The helical face of PasA, a protein from Gammaproteobacteria, poses a problem of mixed chemistry. Leucines, valines and alanines lie beside polar and charged side chains, so a binder has to cover greasy surface without stranding groups that would otherwise be bonded to water. Here a 63-residue minibinder meets that face with its second and third helices. All structures and binding effects below are model predictions, and experiments might show something different.

Target sequence: MANLSLTRVNQKLAQAKLLVTGVDEKALTPVHRNSLLEASAFHLVCAYQHYIREVAETYGLKHAIGLQDESDLVKAFDAAKKHPAEAEELAALRSDSTSWLVQLQIYYDSLWQVPKLVTPQTSEELIGLVDLDRAAAAPVTFESVLQWHSKFVALVLRQRETSAEF

Starting binder: QKPTASELIEMAKRAKDPGSREGRRAMNRLQEMLLNGDITDDDGVSEEEVLDFIAAYYDRRSQ

Predicted complex (target, then binder):
Amino acid sequence: MANLSLTRVNQKLAQAKLLVTGVDEKALTPVHRNSLLEASAFHLVCAYQHYIREVAETYGLKHAIGLQDESDLVKAFDAAKKHPAEAEELAALRSDSTSWLVQLQIYYDSLWQVPKLVTPQTSEELIGLVDLDRAAAAPVTFESVLQWHSKFVALVLRQRETSAEF
Amino acid sequence: QKPTASELIEMAKRAKDPGSREGRRAMNRLQEMLLNGDITDDDGVSEEEVLDFIAAYYDRRSQ
Repeated sequence: MANLSLTRVNQKLAQAKLLVTGVDEKALTPVHRNSLLEASAFHLVCAYQHYIREVAETYGLKHAIGLQDESDLVKAFDAAKKHPAEAEELAALRSDSTSWLVQLQIYYDSLWQVPKLVTPQTSEELIGLVDLDRAAAAPVTFESVLQWHSKFVALVLRQRETSAEF
Repeated sequence: QKPTASELIEMAKRAKDPGSREGRRAMNRLQEMLLNGDITDDDGVSEEEVLDFIAAYYDRRSQ
């Protein structure tokens, strides 16, 4: 059977890029712009989930469908007495708080948060939250997503080439 | 002129050895085209055909 995880990674990376290509971000309404950004980020996160499984399948792990993240991947390889550099690189990328992967995940996770548009009775808690990651982070734009996509594509192509040398 | 996706597929198929440098370069360029959304009607193959070719290429090498 063809590697279905690899096909999904390719589909999702292409979909993420297409949503923000050939469209003038400044000409869009905020609702339309956010729709494209959020959908593109979803495709990138979905591609990453499938990429975890692709790496597992490349090195012969039998239970790839159940793997959720790079920690699961490293544990599964340890149990199989394998230590692919690809899996360790993904874990290192996740551990780097400045990486494109962590930036993507922070943005994606923010989409599930309860917006601060709700006015709680203790509105003083909303004032001066200057040490939150959101307060320090630049706004997410089409350029942000394009940079995340570019780095992810480069990672995937490099790791596929290395593993194909077997 | 940039090669089309169809031409890159043919280059990958006709490389001297499976996994040759020429074949790997063709595959990397083909994947770059796909992942950047650059496959059009002018490429002589559909996006789906490119997806299937790439999947078969790596499946064959994993066996």

Each mutant is built on the running best, which at first is the starting binder.

## Mutant 1: L35M

Binder L35, on helix 2, rests against target N10, L13, V153 and L157, and its backbone hydrogen-bonds to H149. Taken on its own, L35M appears to favor predicted binding, and it becomes the running best.

Methionine gives up target L157, keeps the other contacts and adds a backbone-to-backbone hydrogen bond with A14. Its flexible, unbranched chain may let the helix settle more comfortably.

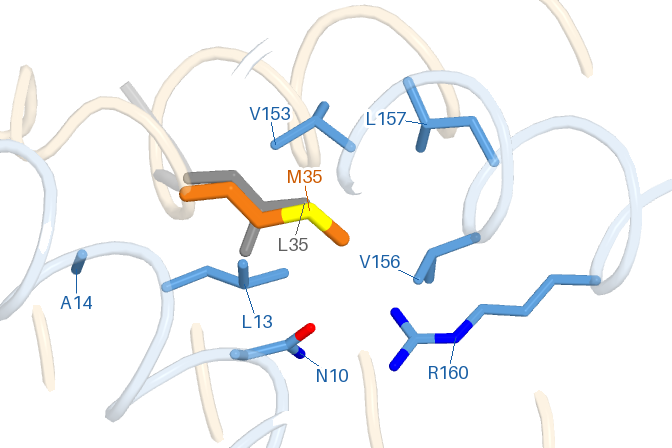
L35M among target N10, L13, A14, V153 and L157, with the old side chain gray, the new one orange and target residues blue. In every panel, a dashed line is a polar contact in that particular model; the discussion ignores those that don't recur across predictions.

## Mutant 2: S6A/D59A/S62R

Binder S6 on helix 1 and S62 on helix 3 have no lasting contact with the target, while D59 grazes target N3. Relative to the running best, S6A/D59A/S62R leaves the predicted association about the same and is not kept.

A6 and A59 stay clear of the target, but R62 reaches target T58 and hydrogen-bonds to the backbone of target E57. These contacts may be worth little, or the other substitutions may offset them.

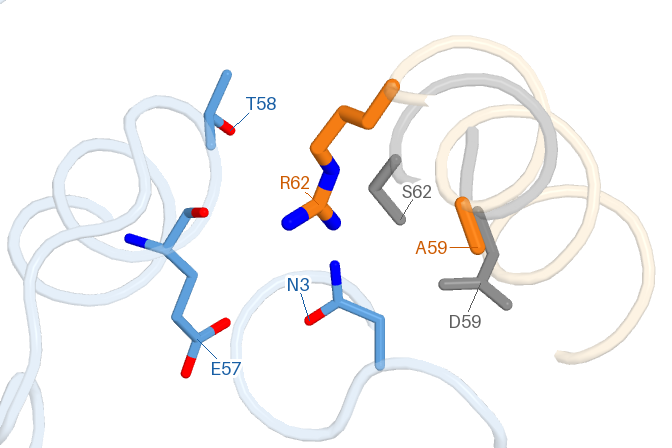
S62R and D59A with target N3, E57 and T58.

## Mutant 3: M35F

Binder M35 sits against target N10, L13 and V153, with backbone bonds to A14 and H149. The M35F mutation compromises predicted affinity, so methionine stays.

Phenylalanine reaches target L157, as does binder E32, and binder L51 meets target N10, but the bond to A14 disappears. A rigid ring probably fits less well than a chain that can bend.

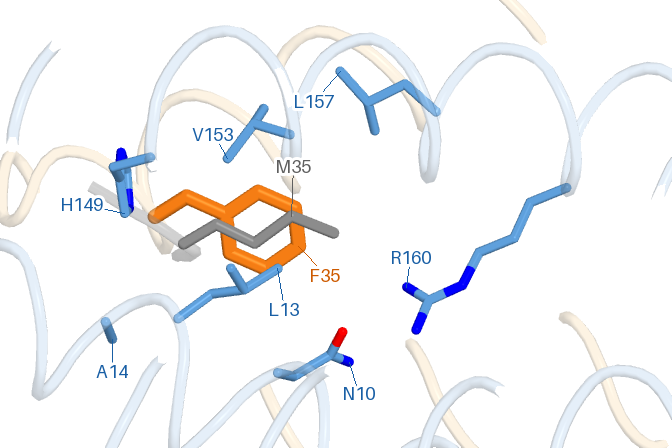
M35F among target N10, L13, A14, H149, V153 and L157.

## Mutant 4: R61Y

Binder R61, near the end of helix 3, lies against target A164 and hydrogen-bonds to its backbone. Carrying R61Y, the modelled complex appears far less stable than the running best, and arginine is retained.

The mutant cannot be placed reliably on the target, so its contacts are unknown. Arginine plausibly suits this acidic neighborhood, near target E161 and E165, better than a neutral ring does.

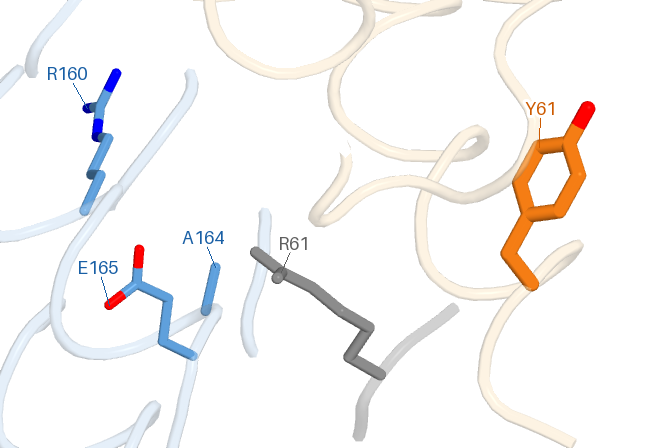
R61Y laid onto the earlier design's pose, beside target R160, A164 and E165.

## Mutant 5: M11R/M27N/L34V

Binder M11 on helix 1 and M27 on helix 2 make no sustained target contact, while L34 leans on target N10. Given M11R/M27N/L34V, the model expects improved binding, and all three substitutions carry forward.

V34 still meets target N10, and R11 and N27 form no lasting contacts. Elsewhere, binder E32 and M35 pick up target L157 and binder L51 picks up N10, while binder N28 loses its hydrogen bond to target E161. The helices may have shifted a little, but no single substitution can take the credit.

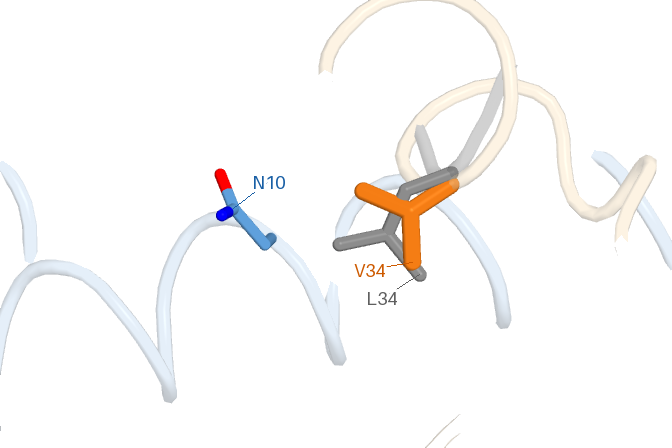
L34V beside target N10.

## Mutant 6: N28R/E32L/Y58V

On binder helix 2, N28 skims target L157 and E161, and E32 rests on L157. On helix 3, Y58 contacts target L6, R160 and A164 and hydrogen-bonds to E161. The N28R/E32L/Y58V change seems to hurt predicted binding badly and is dropped.

R28 forms a salt bridge with target E161, which binder R24 no longer lies against, and L32 keeps target L157. V58 reaches only target L6. Losing the tyrosine's reach and hydroxyl is a likely cause, though this mutant does not isolate it.

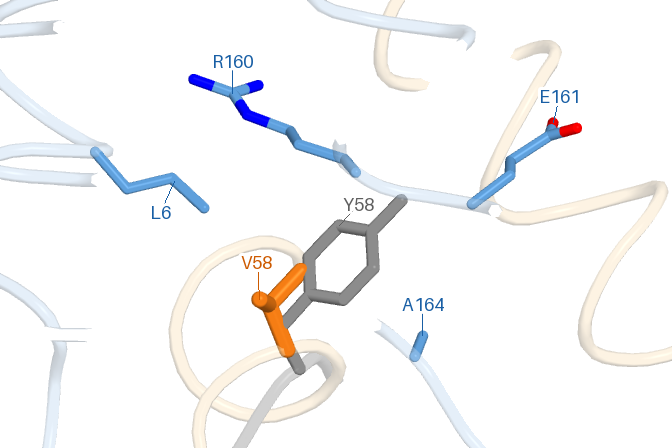
Y58V with target L6, R160, E161 and A164.

## Mutant 7: N28I

Binder N28 has only glancing contact with target L157 and E161. On its own, N28I appears binding-neutral in the model and is not adopted.

Isoleucine settles against target E161 while binder R24 loses its close fit there, so one contact may simply replace another.

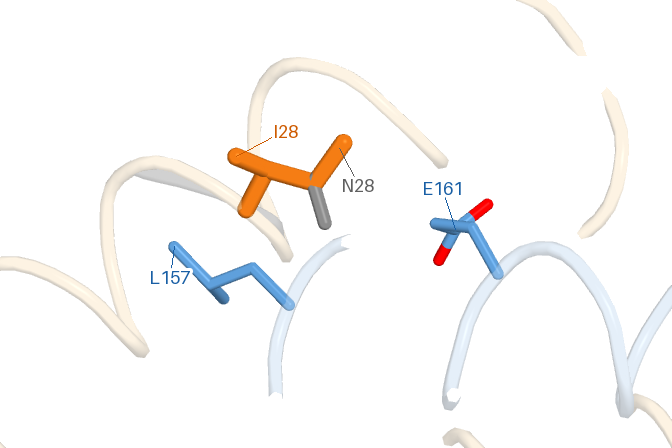
N28I beside target L157 and E161.

## Mutant 8: Y57F

Binder Y57, on helix 3, just brushes target E161. Relative to the running best, Y57F weakens the predicted association, so tyrosine stays.

Phenylalanine has no lasting target contact. Binder M35 gains target V156, but binder R61 loses its salt bridge to E161, and binder R24 and E32 loosen from target E161 and L157, respectively. The hydroxyl may help organize the polar side chains around E161.

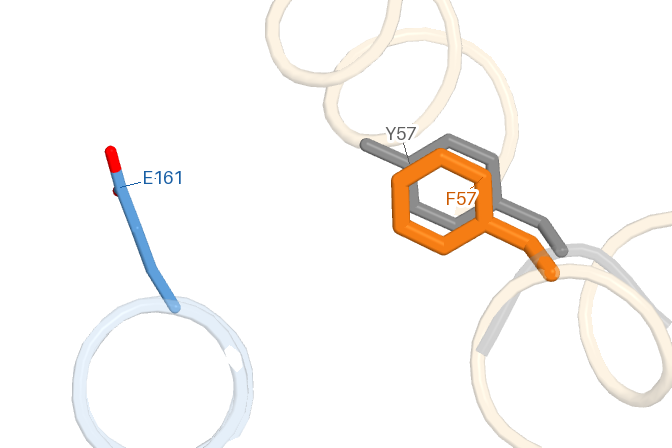
Y57F beside target E161.

## Mutant 9: L51N

Binder L51, on helix 3, lies against target T7, N10 and Q11. The L51N mutation boosts predicted affinity and joins the running best.

Asparagine keeps target T7 and hydrogen-bonds to N10. Binder I54 takes over target L6 from binder Y58, and binder R24 loses its salt bridge to target E161. The leucine's partners are all polar, so an amide that can bond with one of them probably matches this patch better.

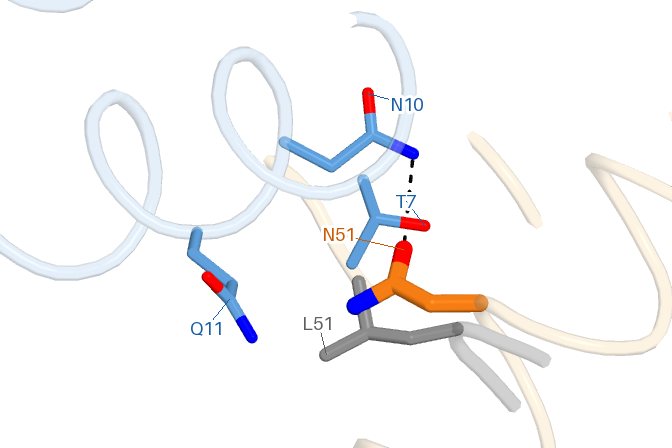
L51N with target T7, N10 and Q11.

## Mutant 10: N27G

Binder N27 now sits at the fringe of the interface, grazing target E161. The N27G change seems to hurt predicted binding and is set aside.

Glycine makes no sustained target contact, and the contacts do not explain the decline. Its backbone freedom may destabilize helix 2.

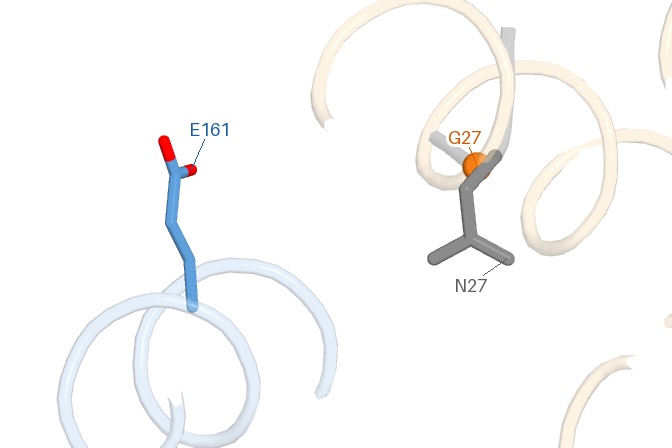
N27G near target E161.

## Mutant 11: A55R

Binder A55, on helix 3, touches target N3. Taken alone, A55R appears neutral for predicted binding, and alanine remains.

Arginine stretches across target N3, L4 and L6 and hydrogen-bonds to T7. The cost of immobilizing and partly dehydrating a long charged chain may cancel what these contacts offer.

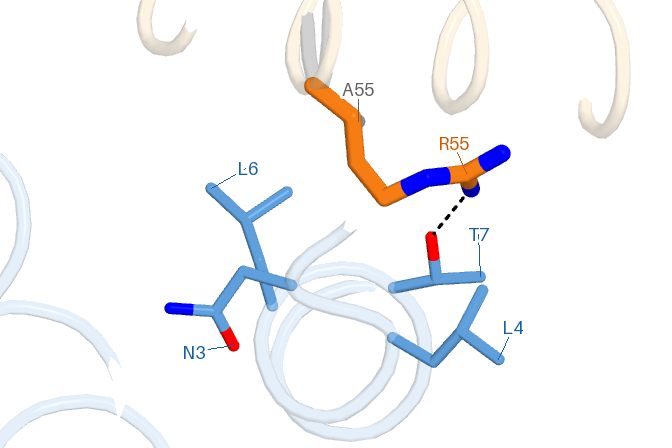
A55R with target N3, L4, L6 and T7.

## Mutant 12: N36S

Binder N36, at the end of helix 2, lies against target K17 and hydrogen-bonds to it. Carrying N36S, the modelled complex appears about as stable as the running best, which stays unchanged.

Serine preserves both interactions, suggesting that either small polar side chain can serve this lysine.

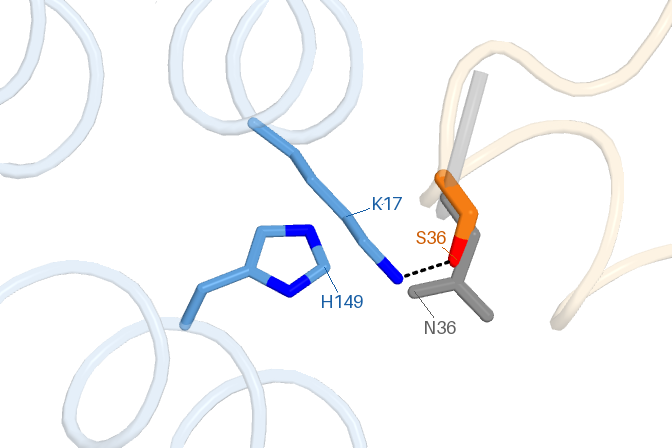
N36S with target K17 and H149.

## Mutant 13: Q31Y/E47M/A55T

Binder Q31, on helix 2, contacts target L157 and hydrogen-bonds to R160. On helix 3, E47 skims target A14 and A55 touches target N3. Given Q31Y/E47M/A55T, the model expects sharply diminished binding, and none is kept.

Y31 lies against target L6, L157 and R160 but lacks the hydrogen bond. M47 meets target A14, and T55 bonds to target T7. Binder Y58 switches its hydrogen bond from target E161 to target T58 and replaces binder I54 at target L6, while binder R24 slips off E161. The bulky new ring may disrupt the polar network, although the other substitutions could contribute.

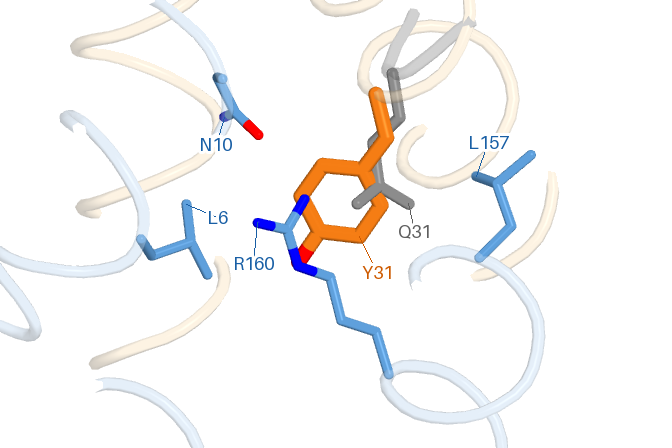
Q31Y among target L6, N10, L157 and R160.

## Mutant 14: D59A

In the running best, binder D59 hydrogen-bonds to target N3. The D59A change seems to do essentially nothing to predicted binding and is not carried forward.

Alanine loses the bond and only brushes target M1. At this edge of the interface, water may be an equally good partner for N3.

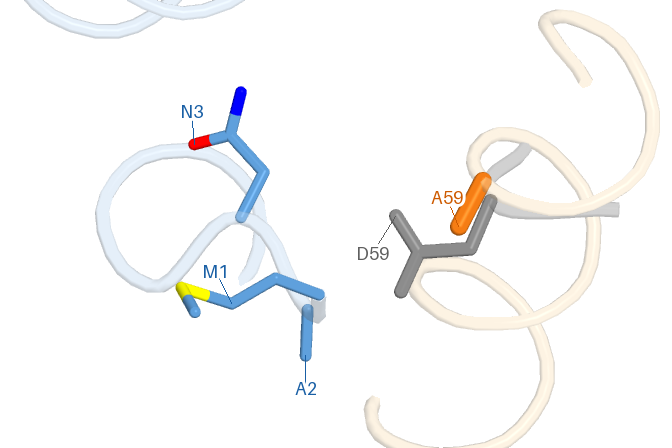
D59A near target M1, A2 and N3.

## Mutant 15: M35F/E47D/I54G

Binder M35 now contacts target N10, L13, V153, V156 and L157, with backbone bonds to A14 and H149. Binder E47 grazes target A14, and binder I54 covers target L6. Taken together, M35F/E47D/I54G appears to strongly disfavor predicted binding and is discarded.

F35 loses target V156 and the A14 bond, D47 stays clear of the target, and G54 hardly reaches target L6. Binder Q31 redirects its hydrogen bond from target R160 to N10, and binder Y58 trades target E161 and A164 for L6. Phenylalanine alone was already unfavorable, and a glycine within helix 3 probably adds to the damage.

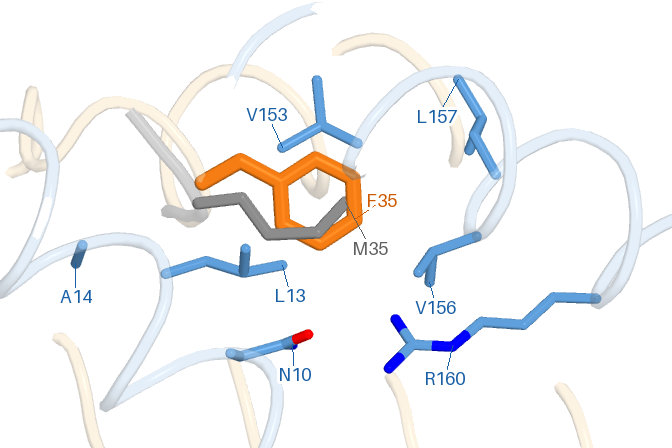
M35F among target N10, L13, A14, V153, V156 and L157.

## Mutant 16: M35R/G37A/D59A

Binder M35 occupies the patch around target L13 and V153, loop residue G37 skims target A14 and L18, and D59 bonds to target N3. Relative to the running best, M35R/G37A/D59A greatly weakens the predicted association and is not kept.

R35 retains only target V153 and loses its backbone bonds. A37 meets target L18, A59 grazes target M1, and binder R24 comes away from target E161. Since D59A alone is about neutral, a charge in the greasy patch is the likeliest cause, though the loop may also need its glycine.

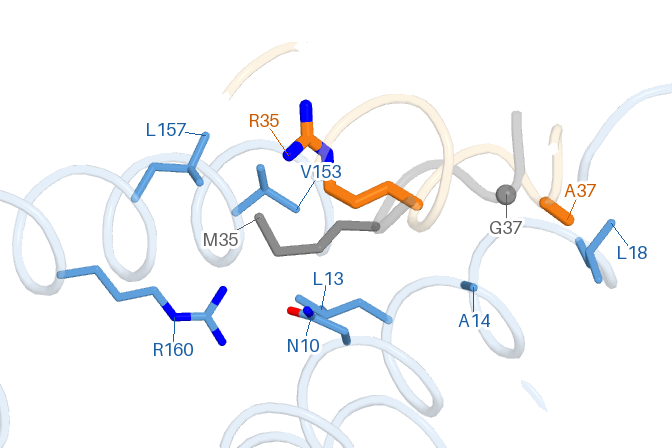
M35R and G37A with target N10, L13, A14, L18, V153 and L157.

## Mutant 17: N51T

Binder N51 touches target T7 and hydrogen-bonds to N10. The N51T mutation severely compromises predicted affinity, so asparagine stays.

Threonine keeps target T7 but loses the N10 bond. Binder R24 regains its salt bridge to target E161 and binder D59 meets target M1, without making up the difference. Polarity alone seems insufficient: threonine is probably too short, and its branching may sit awkwardly in the helix.

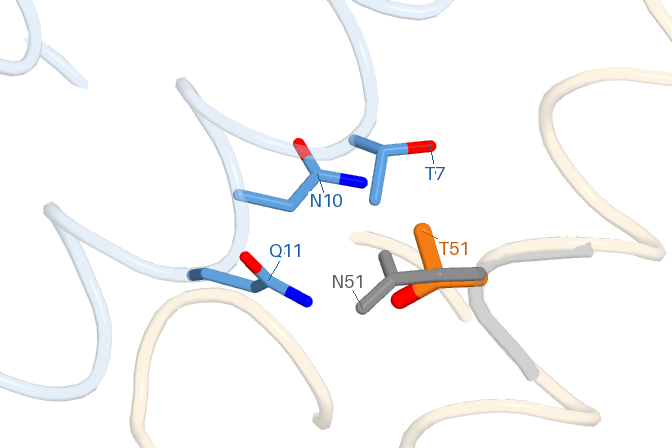
N51T with target T7, N10 and Q11.

## What the predictions favor

The overall best is mutant 9, which carries M11R/M27N/L34V/L35M/L51N. It is predicted to bind far better than the start, with a confidently modelled interface.

Final binder: QKPTASELIERAKRAKDPGSREGRRANNRLQEMVMNGDITDDDGVSEEEVNDFIAAYYDRRSQ

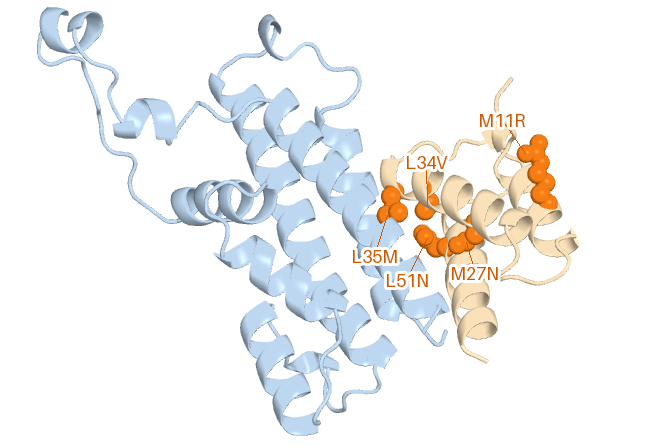
The final complex, with the target pale blue, the binder pale orange and the side chains that differ from the start as orange spheres.

At binder position 35, the predictions favor a flexible hydrophobic side chain over target L13, V153, V156 and L157, with methionine ahead of leucine and phenylalanine. At position 51 they favor asparagine, whose amide reaches target N10. Binder V34 also meets N10, and binder I54 gives target L6 a hydrophobic partner.

Around target R160, E161 and A164, the favored designs keep side chains with both reach and hydrogen-bonding groups: binder Q31, Y57, Y58 and R61. Single substitutions support Y57 and R61, whereas the evidence for Q31, I54 and Y58 comes from combined changes. Binder positions 28, 36, 55 and 59 tolerate the single substitutions tried, and extra contacts there bring no predicted gain.

The predictions argue against a ring or, probably, a charge at binder position 35, threonine at 51, glycine within the contacting helices, and removing either the Y57 hydroxyl or the arginine at 61.